# Substitutions in an antibody Fv against a Bacillus DUF3219 family protein

The starting design is an antibody Fv modelled against a DUF3219 family protein from Bacillus, with its heavy (VH) and light (VL) chains both touching strands and a neighbouring helix. All structures and outcomes here come from a structural model, so they are plausible but untested predictions.

Target: MELLELNGVRLKMYDCKESAGKNGRVISFILKVTSETYHDIAVLLYEKTFEIKVPKRGLDFRGKITNYYTSVTNLYNKDETGDFFVEMTEI

Starting design: VH: QVQLQQSGAELMKPGASVKISCKATGYRLTDSDLAWVKQRPGHGLEWIGEIFISDGQTNYNEKFKGKATFTADTSSNTAYMQLSSLTSEDSAVYYCARLDDLLLLMEYWGQGTTLTVSS VL: DIQMTQTTSSLSASLGDRVTISCRASQDISRNANWYQQKPDGTVKLLIYYKNRLHSGVPSRFSGSGSGTDYSLTISNLEQEDIATYFCQQDKGFRATFGGGTKLEIK

Here is the predicted structure of the unmutated complex.
């Protein structure tokens, strides 16, 4: 796991992968949400552009979401988790 | 049910070292991460840093690099902060706090450990 | 480092009053303002995160607002249990800092 910052919001991310795209950096990662945090993350990911920082990798760039999906389960129970799979590309 | 139980008050002399413990009950220490906070009378709260328990990564406030060292013993479900080369400026109440798993917010705090450093 | 300033160190108010505690950051923290309550016995609780999000279990008489560098905590309908010191905190830029605290007393 690694520390991520999106538009100033600190997050714990999993399975971070970097690559180089034609127009700049590409990263993909997993955010693990609960019923309490799902809304906060959904609202954050609705923003169009992101200031992206990953201190462990020395990454600091602006990007946009280029791929996104959720393993949305019924988060009705407070202990259930869901995954937000996100790919972001430098702009 | 989630609780962080810290070690008791310490009275120390300048130049010594001290190790403050933070025992997790009601959850496994490896299931989350911890922050440490200092509170001196009249100075409010000061973030010392954080430890990511599962992989041992640490993030220290620059002011505390060389002063504070974070460790964890998963077999005893206990985290530690060692303070070295104590001075009167280290006299404070120290807290550990459990971080939220995603947002890294200091959600649950220990009861605090009072450290007094006097000659 | 981002400094957080609470210029009011103490407030005195009556039960049922509405009070607002202010906090100023030395630079734009977007919306990464959090608020903590410290009771006289030393117990600390997270109240508000992400400038205006109420943490689980916190009474709805607590609310937060602000943007940029200026943030506030509002407590409506003060109760005896609200006797505490309130700290703002920012966590933008990977190094958290706290305001100096505002002690609230109720008569």
């Amino acid at each position: 796991m690694e520390l991520l910052e999106l538009n100033g919001v600190r997050l714990k991310m999993y399975d971070c992968k970097e690559s180089a795209g034609k127009n700049g950096r590409v990263i993909s990662f997993i955010l693990k949400v609960t019923s309490e945090t799902y809304h906060d993350i959904a609202v954050l990911l609705y923003e169009k552009t992101f200031e992206i920082k990953v201190p462990k990798r020395g990454l600091d760039f602006r990007g946009k979401i280029t791929n996104y999906y959720t393993s949305v389960t019924n988060l009705y129970n407070k202990d259930e988790t869901g995954d937000f799979f996100v790919e972001m590309t430098e702009i | 049910q989630v609780q962080l139980q810290q070690s008791g008050a310490e009275l120390m002399k300048p130049g010594a070292s001290v190790k403050i413990s933070c025992k997790a009950t009601g959850y496994r220490l490896t299931d989350s991460d911890l922050a440490w906070v200092k509170q001196r009378p009249g100075h409010g709260l000061e973030w010392i840093g954080e430890i990511f328990i599962s992989d041992g990564q640490t993030n220290y406030n620059e002011k505390f690099k060389g002063k504070a060292t974070f460790t964890a013993d998963t077999s005893s479900n206990t985290a530690y902060m060692q303070l070295s080369s104590l001075t009167s400026e280290d006299s404070a109440v120290y807290y550990c706090a459990r971080l939220d798993d995603l947002l890294l917010l200091m959600e649950y705090w220990g009861q605090g450990t009072t450290l007094t450093v006097s000659s | 480092d981002i400094q957080m300033t609470q210029t009011t160190s103490s407030l005195s108010a009556s039960l049922g009053d509405r009070v607002t505690i202010s906090c100023r950051a030395s630079q734009d923290i977007s919306r990464n303002a959090n608020w903590y309550q410290q009771k006289p016995d030393g117990t600390v609780k997270l109240l508000i995160y992400y400038k205006n999000r109420l943490h689980s279990g916190v009474p709805s008489r607590f609310s937060g607002s602000g943007s940029g560098t200026d943030y506030s905590l509002t407590i409506s309908n003060l109760e005896q249990e609200d006797i505490a010191t309130y700290f703002c905190q920012q966590d933008k830029g990977f190094r958290a800092t706290f305001g100096g605290g505002t002690k609230l007393e109720i008569k």

Numbering is sequential along each chain. VH Leu102 rests among hydrophobic target side chains, while VH Asp33 and Glu50 pair with target Lys12 and Arg10. VL Tyr49 and Arg53 meet target Asp40, and VL Phe94 lies against target Leu3, Glu5, Arg10 and Pro55. Each step alters the best design so far, the incumbent, and is compared with it.

1. What does VL Arg31→Gln do in CDR-L1, where the arginine forms a salt bridge with target Glu47? Predicted binding is essentially unchanged, and the starting design stays. Glutamine finds no lasting partner, which suggests that the bridge contributes little.

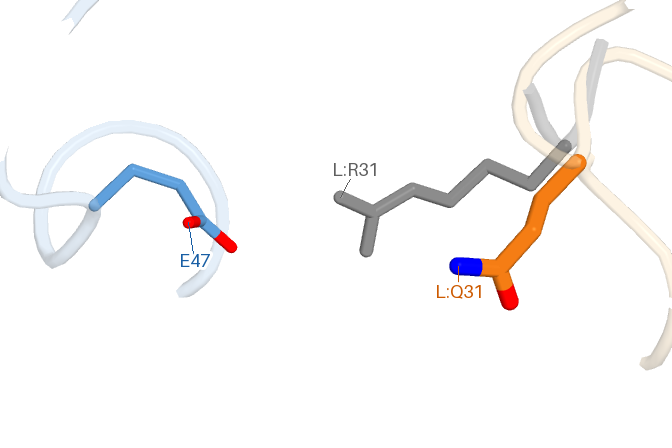
VL Arg31→Gln beside target Glu47, with the old side chain gray, the new one orange and the target blue. The close-ups each come from a single predicted structure, whose polar contacts are dashed; the discussion ignores those that don't recur across predictions.

2. How does VH Arg28→Ile fare at a CDR-H1 position with no steady target contact? The model finds binding about as likely as before, so arginine remains. Isoleucine also stays clear of the target, probably leaving little for the exchange to affect.

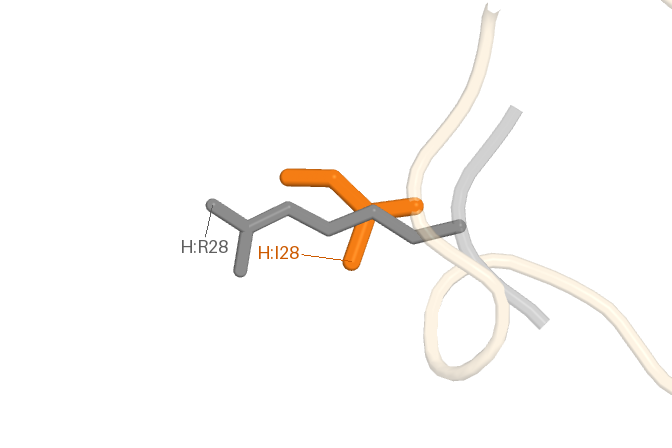
VH Arg28→Ile, with no target residue near enough to draw.

3. What about VH Leu29→Phe next door, where leucine likewise has no steady hold on the target? This is a better predicted binder and becomes the incumbent. Phenylalanine makes no lasting contact either, so the interface offers no explanation. Position 29 commonly points into the antibody, where a ring might support the loop.

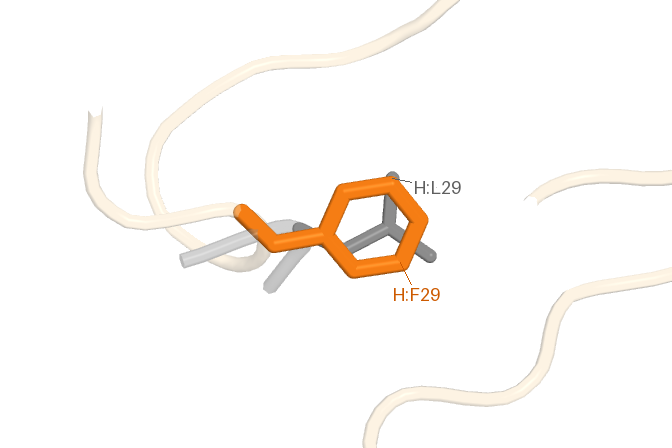
VH Leu29→Phe, with no target residue within drawing range.

4. What follows from VH Asp55→Arg in CDR-H2, where aspartate only grazes target Met1? By the model, the design is far less likely to bind, and it is dropped. Arginine gains no steady partner, and packing is lost at target Leu11, Thr37 and Asp40. The long, oppositely charged side chain may unsettle the whole pose.

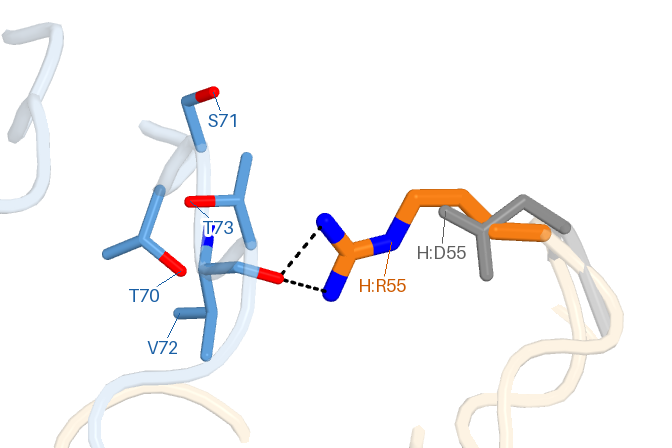
VH Asp55→Arg with the old binder laid onto the new pose, near target Thr70, Ser71, Val72 and Thr73.

5. How does CDR-H3 respond to VH Leu102→Tyr? The leucine nestles against target Leu11, Leu31, Val33 and Ile41, and its backbone hydrogen-bonds to that of target Lys12. Predicted binding is sharply reduced, so leucine stays. Tyrosine keeps target Leu11 and Ile41 but trades the rest for Thr37 and Asp40, as though the ring cannot enter the same pocket.

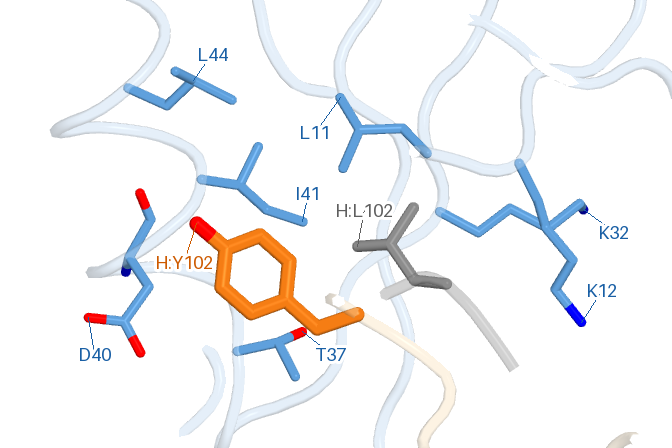
VH Leu102→Tyr among target Leu11, Lys12, Thr37, Asp40 and Ile41.

6. What happens with VH Glu50→Tyr, at the CDR-H2 salt bridge to target Arg10? The result is a much poorer predicted binder and is set aside. Tyrosine hydrogen-bonds to that arginine and VL Asp91 picks up a salt bridge to it, but CDR-H3 loses packing on target Leu11, Val33 and Thr37. Lost charge and added bulk may both count.

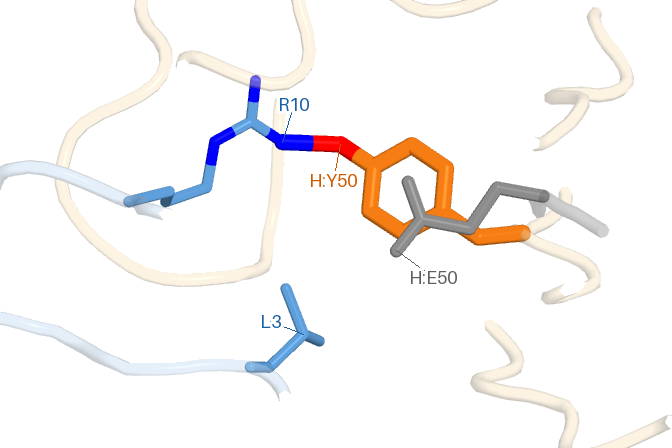
VH Glu50→Tyr with target Leu3 and Arg10.

7. Where does VL Ser30→Arg/Gly93→Asn lead? The CDR-L1 serine has no regular partner, and the CDR-L3 glycine shares a backbone hydrogen bond with target Gly8. Predicted binding improves, and both substitutions are carried forward. VL Arg30 lies against target Asn7 and pairs with Glu51, while VL Asn93 hydrogen-bonds to target Lys53 and, through backbone, to Glu5. These polar contacts plausibly help, though this step cannot divide the credit.

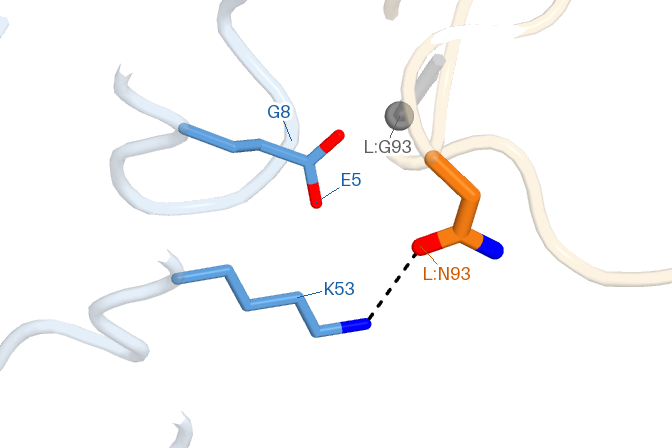
VL Gly93→Asn with target Glu5, Gly8 and Lys53.

8. What comes of VH Leu104→Asp, where the CDR-H3 leucine lies against target Arg10 and Lys12 and has a backbone hydrogen bond to Arg10? The model makes this design less likely to bind, and leucine is kept. Aspartate forms salt bridges with both residues, yet packing on target Met1, Val33 and Thr37 disappears. The new pairs may not repay that loss and the cost of taking a charge out of water.

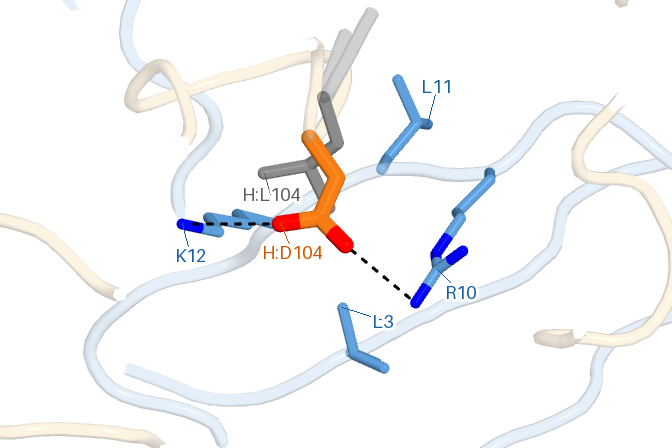
VH Leu104→Asp with target Leu3, Arg10, Leu11 and Lys12.

9. What does VL Arg30→Gly do to a design in which that arginine touches target Asn7 and Glu51? Predicted binding hardly moves, and the incumbent stands. Glycine holds neither contact, while other residues gain packing on target Val9, Leu11 and Asp40. This points to VL Asn93 as the likelier source of the gain in step 7.

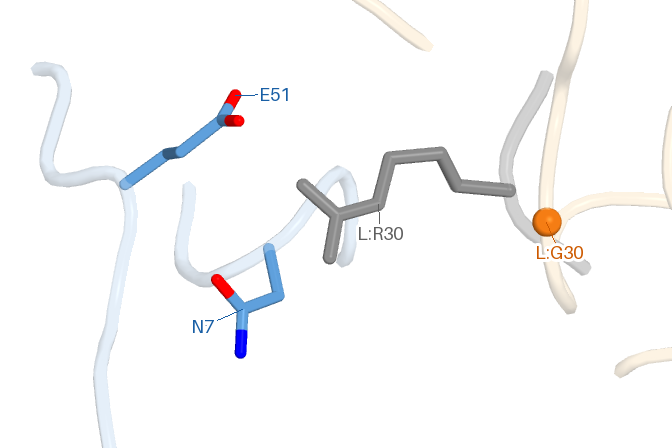
VL Arg30→Gly near target Asn7 and Glu51.

10. How does the framework substitution VL Tyr49→Asp turn out, given that tyrosine rests on target Asp40 and hydrogen-bonds to it? It yields a poorer predicted binder and is not kept. Aspartate makes no steady contact, and VH Leu102 loses target Lys12, Leu31 and Val33. Repulsion between the new acid and target Asp40 is a likely cause.

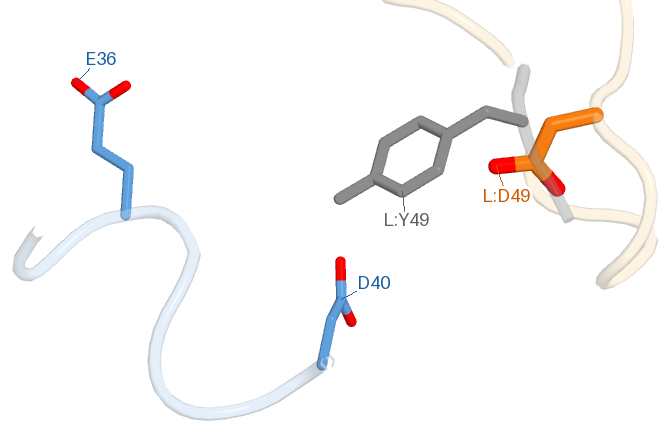
VL Tyr49→Asp near target Glu36 and Asp40.

11. What is the effect of VL Lys92→Met in CDR-L3, where lysine just brushes target Glu5 and Gly8? By the model, the design is more likely to bind, and it takes over as incumbent. Methionine settles on target Gly8, VL Asn32 gains packing on target Gly8 and Val9, and VL Tyr50 on target Asp40. An uncharged, flexible side chain probably suits the backbone that glycine leaves exposed.

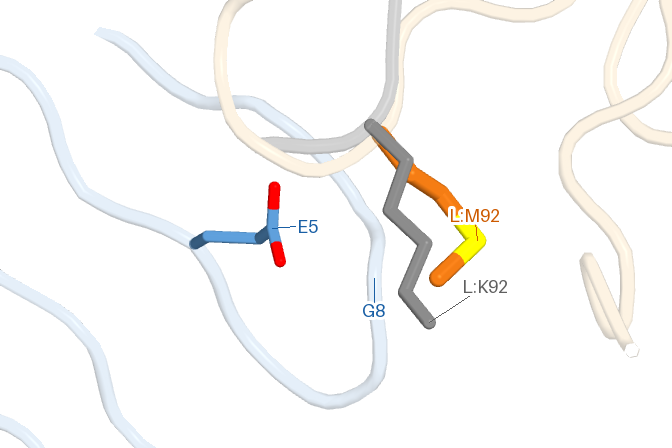
VL Lys92→Met with target Glu5 and Gly8.

12. What results from VH Asp33→Tyr/Leu103→Glu, when the CDR-H1 aspartate pairs with target Lys12 and the CDR-H3 leucine leans on target Thr37? Predicted binding falls steeply, and both are discarded. The model cannot place this binder reliably, so no new contacts can be trusted. The missing salt bridge, an acid near target Asp40, or both could be responsible.

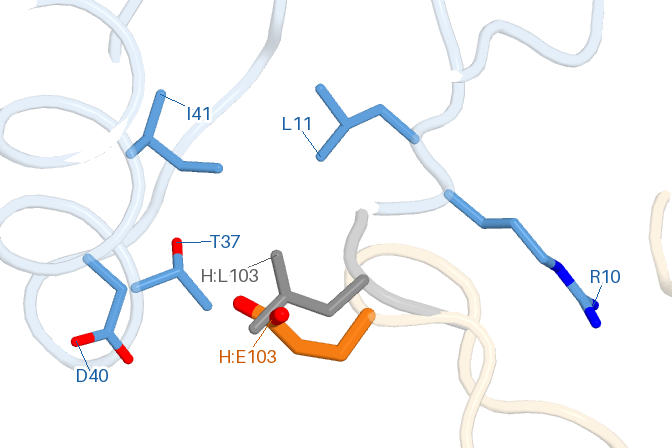
VH Leu103→Glu with target Arg10, Leu11, Thr37, Asp40 and Ile41.

13. And VH Leu99→Tyr, at a CDR-H3 position that scarcely reaches target Arg10? This is a poorer predicted binder, so the incumbent holds. Tyrosine hydrogen-bonds to the arginine, but VH Leu104 loses its backbone bond to the same residue. The ring may displace a better-placed interaction.

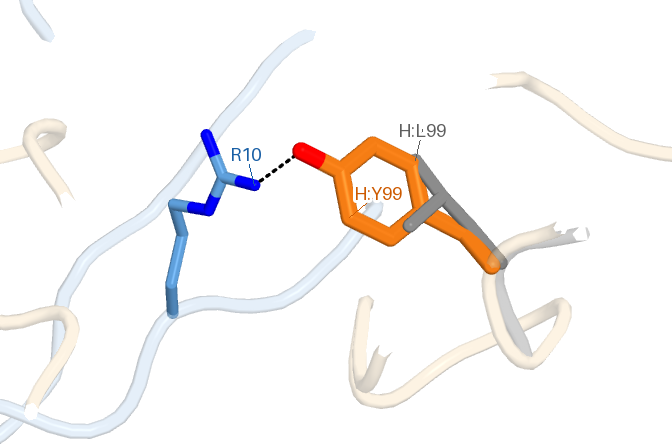
VH Leu99→Tyr beside target Arg10.

14. How does VL Arg30→Gly behave in the present incumbent, where arginine only rests against target Asn7? The model again sees about the same chance of binding, and arginine stays. Glycine gives up that contact, which therefore seems dispensable.

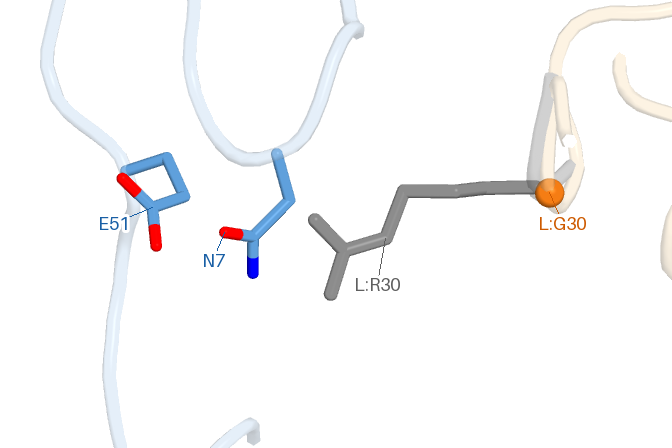
VL Arg30→Gly with target Asn7 and Glu51.

15. What does VH Glu50→Thr do at the salt bridge with target Arg10? Predicted binding is reduced, and glutamate is retained. Threonine has no steady partner, and VL Phe94 slips off target Lys53. Since a small and a large neutral residue both fall short, the charge probably matters.

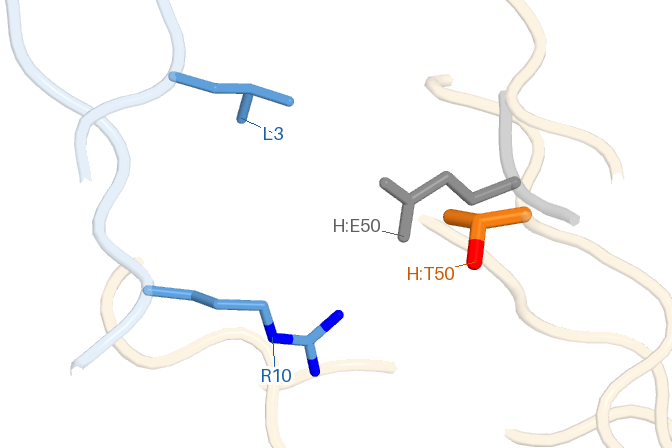
VH Glu50→Thr near target Leu3 and Arg10.

16. What about VH Asp100→Glu/VL Tyr49→Ala, where the CDR-H3 aspartate skims target Thr37 and the tyrosine engages target Asp40? Predicted binding is about level, and neither is adopted. Alanine loses the tyrosine's contacts and VL Asn32 loosens its hold, while VH Glu100 packs against target Thr37 and VH Leu103 against target Asp40. Compensation is possible, but step 10 may owe more to the added charge than the missing ring.

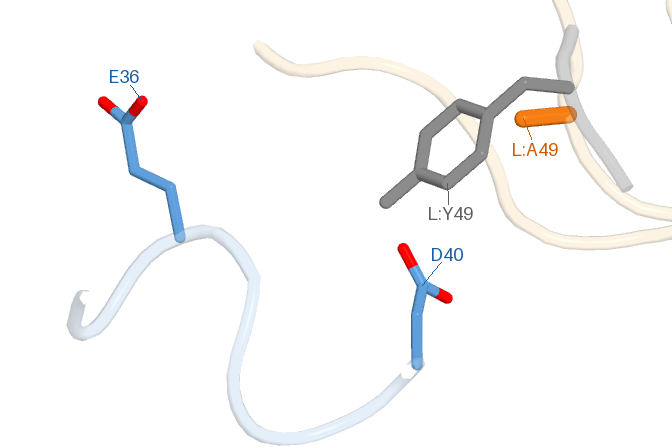
VL Tyr49→Ala near target Glu36 and Asp40.

17. How does VH Leu102→Phe fare in the pocket of target Leu11, Leu31, Val33 and Ile41? The design is much less likely to bind, by the model, and is dropped. Like tyrosine, phenylalanine shifts toward target Thr37 and Asp40, losing Leu31, Val33 and the backbone bond to Lys12. The ring's shape, more than tyrosine's hydroxyl, appears to be the problem.

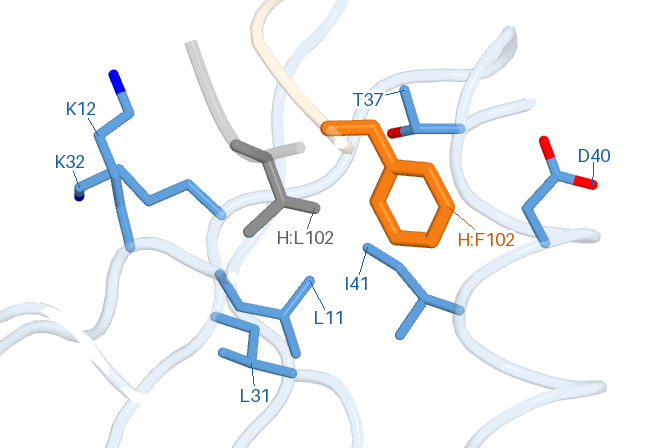
VH Leu102→Phe among target Leu11, Lys12, Leu31, Thr37, Asp40 and Ile41.

18. What happens with VH Leu102→Ala/VL Arg30→Lys, where leucine fills that pocket and arginine touches target Asn7? The pair makes a poorer predicted binder and is not kept. Alanine reaches only target Thr37 and Ile41, while lysine keeps target Asn7 and pairs with Glu51. The two are not separated here, but VL position 30 has been tolerant, making an underfilled pocket the likelier cause.

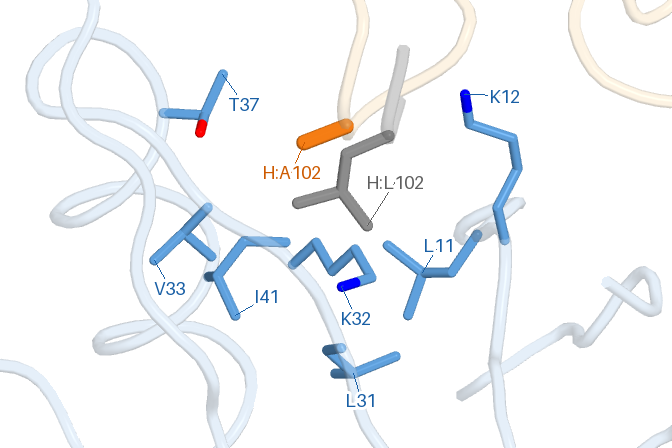
VH Leu102→Ala among target Leu11, Leu31, Val33, Thr37 and Ile41.

The best design overall is the incumbent from step 11, carrying VH Leu29→Phe and VL Ser30→Arg/Lys92→Met/Gly93→Asn. It is a far better predicted binder than the start, and the model is confident of its interface.

Final design: VH: QVQLQQSGAELMKPGASVKISCKATGYRFTDSDLAWVKQRPGHGLEWIGEIFISDGQTNYNEKFKGKATFTADTSSNTAYMQLSSLTSEDSAVYYCARLDDLLLLMEYWGQGTTLTVSS VL: DIQMTQTTSSLSASLGDRVTISCRASQDIRRNANWYQQKPDGTVKLLIYYKNRLHSGVPSRFSGSGSGTDYSLTISNLEQEDIATYFCQQDMNFRATFGGGTKLEIK

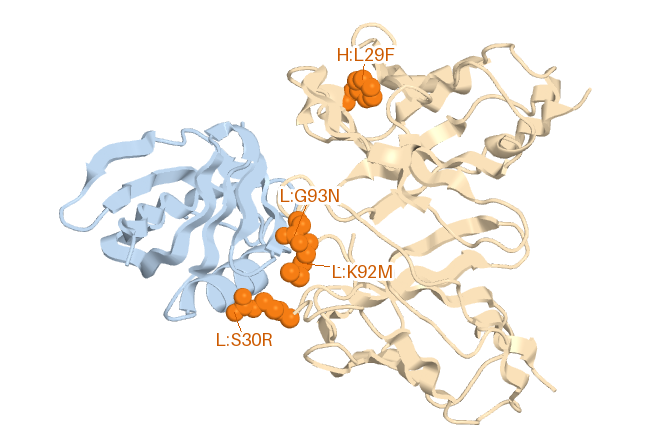
The whole final complex, with the target pale blue, the binder pale orange and side chains that differ from the start as orange spheres.

For this target, the predictions favor leucine at VH 102, filling the pocket of target Leu11, Leu31, Val33 and Ile41 while its backbone bonds to Lys12. They favor glutamate at VH 50 against target Arg10, with leucines at VH 99 and 104. VH Asp33 and Leu103 seem worth keeping, though they were only changed together. In CDR-L3, they favor methionine at VL 92 over target Gly8 and probably asparagine at VL 93 toward target Glu5 and Lys53, beside the extensively packed but never varied VL Phe94. Phenylalanine is preferred at VH 29 despite lying off the interface, while VH 28 and VL 30 and 31 appear tolerant.

The predictions argue against aromatic rings at VH 50, 99 and 102, probably alanine at VH 102, aspartate at VH 104 or VL 49, and arginine at VH 55. A new salt bridge or hydrogen bond is not in itself a predicted gain, especially when the existing CDR-H3 contacts suffer.